How does an antibody grip a surface where acidic side chains and lysines lie among small nonpolar residues? Covering a charge means stripping away its water, while a small side chain offers little to pack against. This is the problem posed by a site spanning helices, loops and a strand on an RRM domain of nucleolin from Mesocricetus auratus.

Target sequence: FNLFIGNLNPNKSVAELKVAISEPFAKNDLAVVDVRTGTNRKFGYVDFESAEDLEKALELTGLKVFGNEIKLEKPKG

Starting antibody Fv: VH: QVQLVQSGAEVKKPGASVKVSCKASGYTPIMYFIHWVRQAPGQGLEWMGRIDLIVGYPKYAPRLQDRVTMTRDTSTSTVYMELSSLRSEDTAVYYCARNSRGYGGMGYWGQGTTVTVSS VL: DVVMTQSPLSLPVTLGQPASISCKSSQSLVNSLGKSNLNWFQQRPGQSPRRLIYEASNRVSGVPDRFSGSGSGTDFTLKISRVEAEDVGVYYCMQDLQSPPTFGQGTRLEIK

All structures here, and all verdicts on whether binding rises, falls or holds, are computed rather than measured. Antibody residues are marked heavy or light and numbered sequentially along each chain. Each design is built on, and compared with, the best so far, called the template.

## Design 1: heavy F33Y

Does heavy F33Y, in CDR-H1, bring about stronger binding than the template's?

Prediction: No, binding weakens greatly.

Heavy F33 nestles against target A26, D29, L30 and A31. Tyrosine adds only a hydroxyl, yet the variant cannot be placed reliably on the target. Perhaps a polar group is costly to bury here.

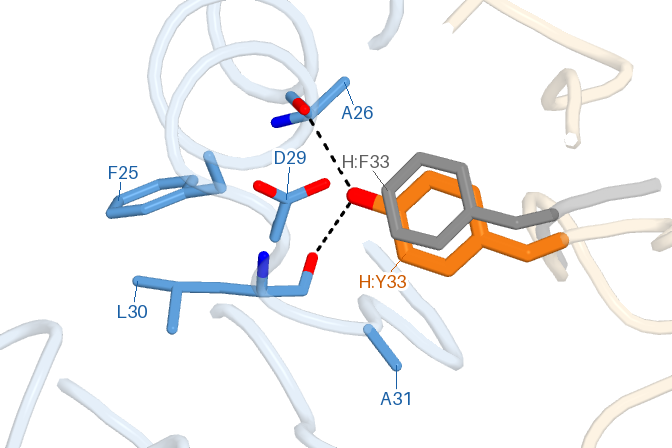
Heavy F33Y, with the old side chain gray, the new one orange, and target F25, A26, D29, L30 and A31 blue. Only one of the repeated predictions is pictured each time, with dashes for its possible hydrogen bonds; the text counts only contacts that most of the models share.

## Design 2: heavy P29F

Would you expect heavy P29F, in CDR-H1, to help the antibody engage?

Prediction: No, it should hinder engagement severely.

The proline rests on target V33; with phenylalanine, no trustworthy binding arrangement emerges. The large ring may simply not fit.

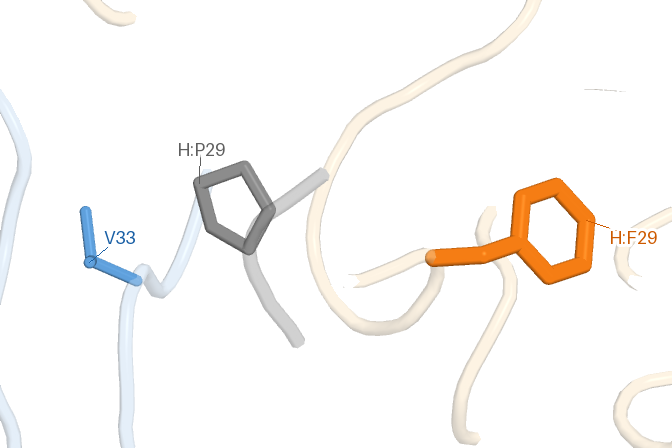
Heavy P29F laid onto the template's pose, beside target V33.

## Design 3: heavy S100P

In what direction, if any, would heavy S100P, in CDR-H3, move binding?

Prediction: It stays about where it is.

Serine and proline both merely graze target E49. Elsewhere, heavy R98 gains a salt bridge with target E49 while light N31 loses its hydrogen bond to target E52, changes that may cancel. The mutation is not kept.

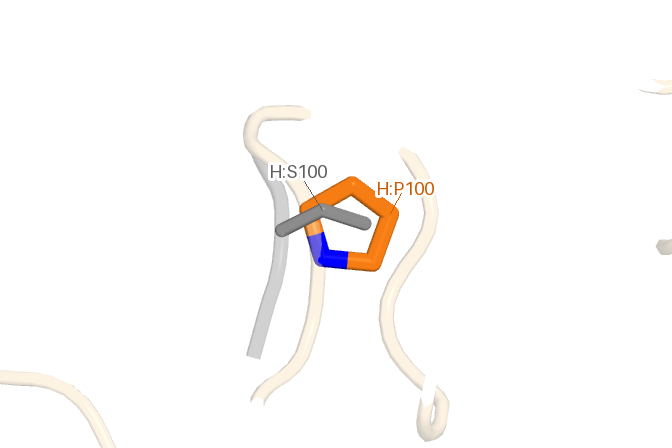
Heavy S100P, with no target residue near enough to draw.

## Design 4: heavy K59N

Is binding lost with heavy K59N, in CDR-H2?

Prediction: Yes, binding declines steeply.

The lysine forms a salt bridge with target D29 and a hydrogen bond to the backbone of target K27. The variant's placement is uncertain, but neutral asparagine cannot replace the charge and is probably too short to reach that backbone.

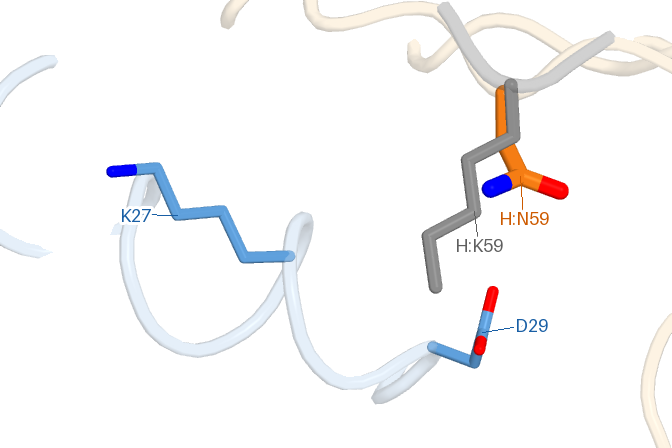
Heavy K59N overlaid on the template's pose, with target K27 and D29.

## Design 5: heavy G104R

Suppose you are deciding whether to order heavy G104R, in CDR-H3. Does it bind better or worse than the template?

Prediction: Better; binding improves.

Glycine makes no lasting contact. Arginine lies against target E52 and forms salt bridges with it and D53. This pairing apparently outweighs the nearby positive charge of target K56 and the contacts lost elsewhere: heavy M31 with target S22, heavy I54 with target V19, and light N31's hydrogen bond to target E52. This design becomes the template.

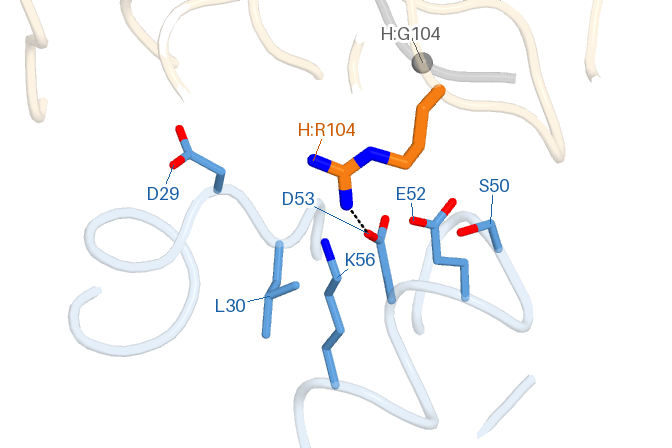
Heavy G104R among target D29, E52, D53 and K56.

## Design 6: heavy R101M/light S99D

Can heavy R101M/light S99D, in CDR-H3 and CDR-L3, be regarded as beneficial?

Prediction: No, the pair is highly detrimental.

Where arginine only brushes target E49, methionine packs against it and hydrogen-bonds through its own backbone. The light-chain serine, scarcely touching target D29, becomes an acid beside that acid. The antibody shifts: heavy M31 regains target S22, but heavy V55 loses it, and heavy F33 and R50 lose contacts with target A26. Repulsion is a plausible cause, though neither mutation is tested alone.

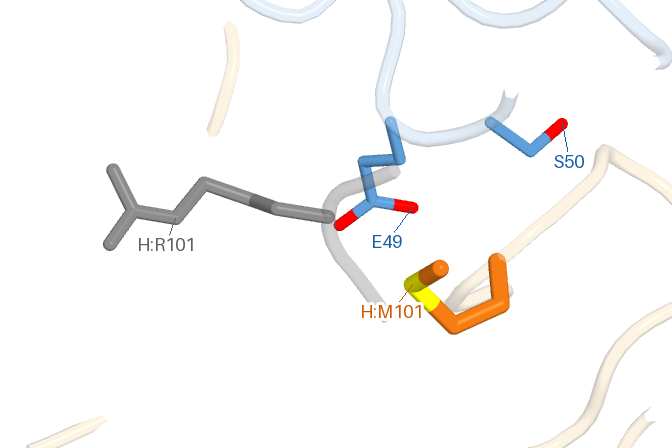
Heavy R101M near target E49 and S50, with the old binder laid onto the new pose.

## Design 7: heavy F33L/R50L

Does heavy F33L/R50L, in CDR-H1 and CDR-H2, give stronger binding than the template's?

Prediction: No, binding is far weaker.

The pair removes the ring covering target A26 and D29 to A31, along with the arginine that bonds to target D29 and the A26 backbone. No dependable complex results, and the blame cannot be divided between the leucines.

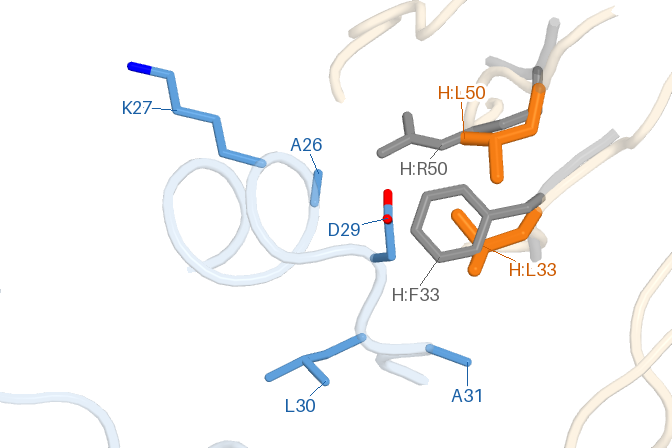
Heavy F33L/R50L with target A26, K27, D29, L30 and A31.

## Design 8: heavy F33Y

Would you expect heavy F33Y to help now that the template carries heavy R104?

Prediction: No, it should hinder engagement.

This time tyrosine keeps phenylalanine's packing partners and adds a hydrogen bond to the backbone of target L30. That bond may not repay the cost of taking the hydroxyl out of water, which would fit the loss on both templates.

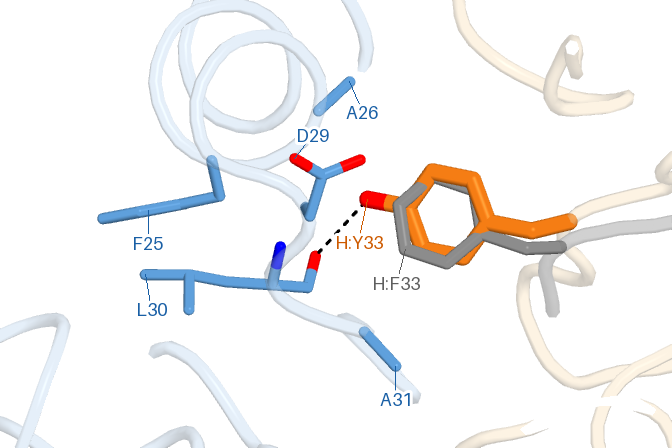
Heavy F33Y beside target F25, A26, D29, L30 and A31.

## Design 9: heavy R50T

Which way, if any, would heavy R50T move binding?

Prediction: Sharply downward.

Short, uncharged threonine replaces the arginine that pairs with target D29 and hydrogen-bonds to the target A26 backbone, and the antibody finds no convincing position. Both reach and charge probably matter.

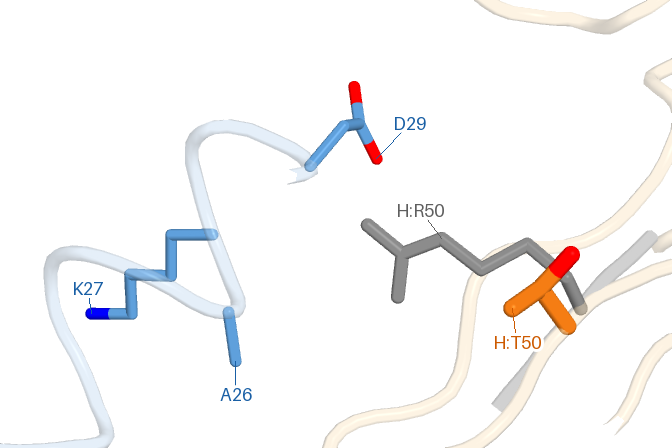
Heavy R50T with target A26, K27 and D29.

## Design 10: heavy I30Y/D52I

Is binding lost with heavy I30Y/D52I, in CDR-H1 and CDR-H2?

Prediction: Yes, it declines greatly.

In this template, heavy I30 only skims target V33, as heavy D52 does target A26, and the variant has no reliable pose. Such faint contacts do not explain the loss.

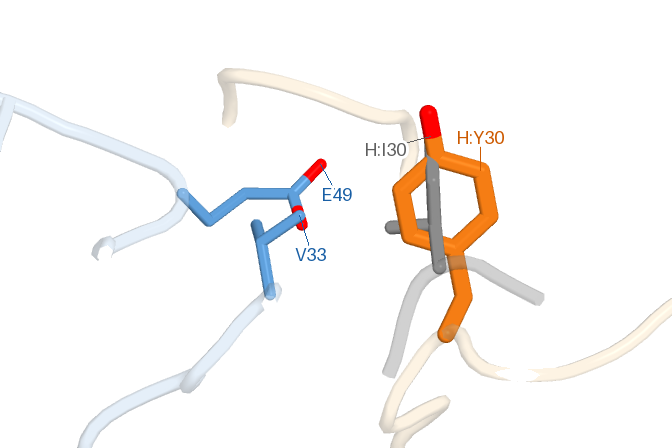
Heavy I30Y with target V33 and E49.

## Design 11: heavy Y57A

If you order heavy Y57A, in CDR-H2, do you get a better or worse binder than the template?

Prediction: Worse; binding drops.

The tyrosine leans on target K27, whereas alanine makes no steady contact. Lysine's long hydrocarbon stem offers a packing surface that a methyl group presumably cannot reach.

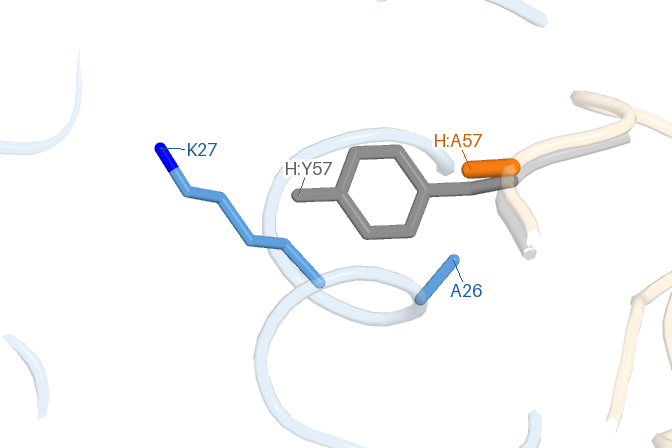
Heavy Y57A beside target A26 and K27.

## Design 12: heavy N99D

Can heavy N99D, in CDR-H3, be regarded as beneficial for engagement?

Prediction: No, it is detrimental.

Asparagine lightly touches target A31 and E49. Aspartate holds neither, although heavy R101 now packs against target E49. An added negative charge may be unwelcome near that glutamate.

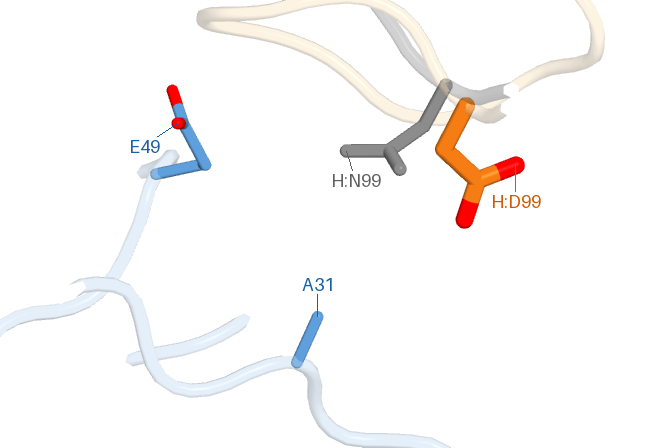
Heavy N99D with target A31 and E49.

## Design 13: heavy Y57L

Does heavy Y57L bring about stronger binding?

Prediction: No; binding roughly matches the template's.

Leucine preserves the packing on target K27 and extends it to A26, suggesting that an aromatic ring is dispensable. New contacts from heavy Y27, I30 and M31 to target E49, V32 and S22, respectively, bring no clear benefit. The template keeps tyrosine.

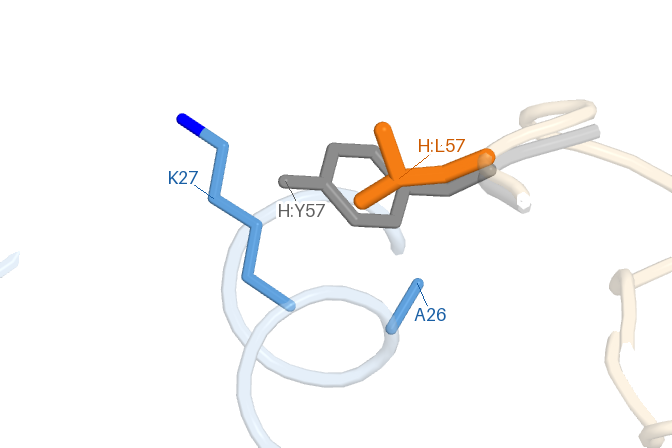
Heavy Y57L next to target A26 and K27.

## Design 14: heavy Y57R

Would you expect heavy Y57R to help the antibody engage?

Prediction: No, it should hinder engagement badly.

Arginine still lies against target K27 and adds a salt bridge with target E23, while heavy I30 and M31 gain contacts. However, heavy K59 stops packing against target D29. That loss, or a positive charge beside target K27, may contribute, but the contacts do not readily explain so large a fall.

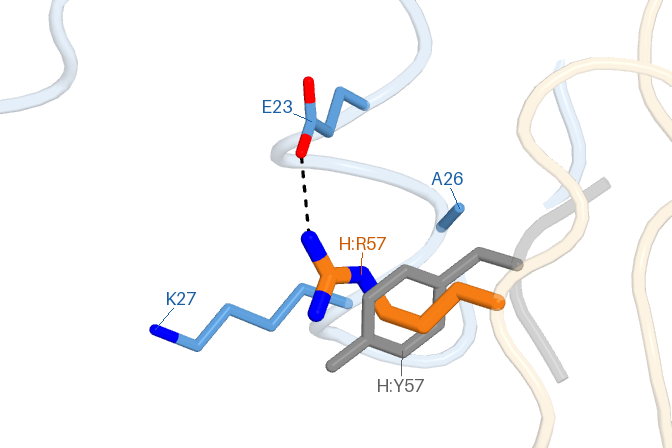
Heavy Y57R with target E23, A26 and K27.

## Design 15: heavy P29S/light S32L

In what direction, if any, would heavy P29S/light S32L, in CDR-H1 and CDR-L1, move binding?

Prediction: Upward.

Heavy position 29 just grazes target V33 before and after. At light position 32, serine hardly reaches target E55 and E59, whereas leucine settles against both and K56, plausibly on their hydrocarbon stems. That is the clearer structural change, but the gain belongs to the pair, and both mutations enter the template.

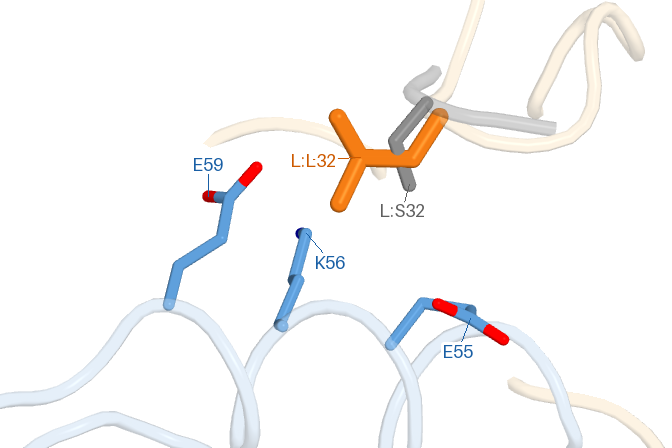
Light S32L with target E55, K56 and E59.

## Design 16: heavy I54L

Is binding lost with heavy I54L, in CDR-H2?

Prediction: No, it is gained.

In the current template isoleucine again touches target V19, and so does leucine. The contacts leave the gain unexplained, though leucine's different branching may fit the helix better. The mutation is kept.

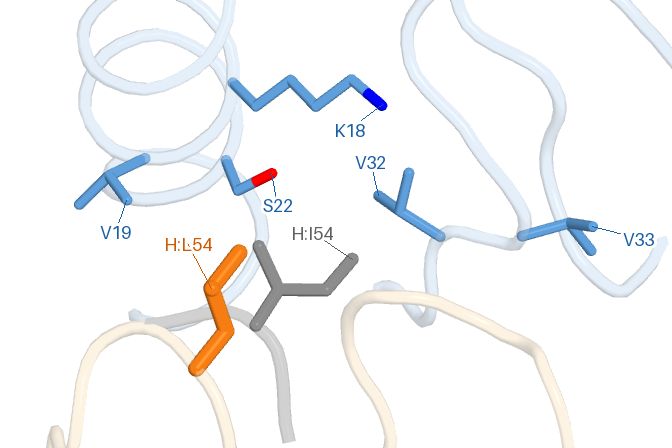
Heavy I54L among target K18, V19, S22, V32 and V33.

## What the predictions favor

The best design is Design 16, which carries heavy P29S/I54L/G104R and light S32L and is predicted to bind far better than the start.

Its sequence: VH: QVQLVQSGAEVKKPGASVKVSCKASGYTSIMYFIHWVRQAPGQGLEWMGRIDLLVGYPKYAPRLQDRVTMTRDTSTSTVYMELSSLRSEDTAVYYCARNSRGYRGMGYWGQGTTVTVSS VL: DVVMTQSPLSLPVTLGQPASISCKSSQSLVNLLGKSNLNWFQQRPGQSPRRLIYEASNRVSGVPDRFSGSGSGTDFTLKISRVEAEDVGVYYCMQDLQSPPTFGQGTRLEIK

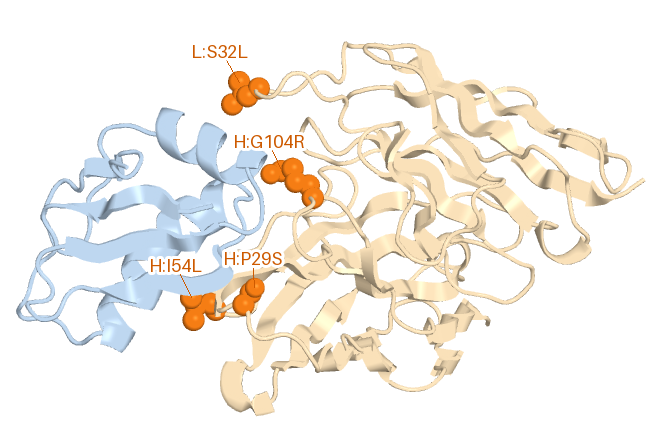
The final complex, with the target pale blue, the binder pale orange and side chains that differ from the start as orange spheres.

The predictions favor long, positive side chains facing the target's acids: heavy R50 and K59 at target D29, and heavy R104 at target E52 and D53. They favor phenylalanine at heavy 33, over target A26 and the adjoining loop. Beside it, heavy I30 and M31 form backbone hydrogen bonds with the target strand at V32 and V33.

Around this core they favor nonpolar packing: leucine at heavy 54 on target V19, tyrosine or leucine at heavy 57 on target K27, and leucine at light 32, tested only with heavy S29, along target E55, K56 and E59.

They disfavor shortening and neutralizing heavy R50 or K59, a hydroxyl on the heavy F33 ring, phenylalanine at heavy 29, alanine or arginine at heavy 57, and probably new acids near target D29 or E49. An extra hydrogen bond or salt bridge does not by itself ensure better predicted binding.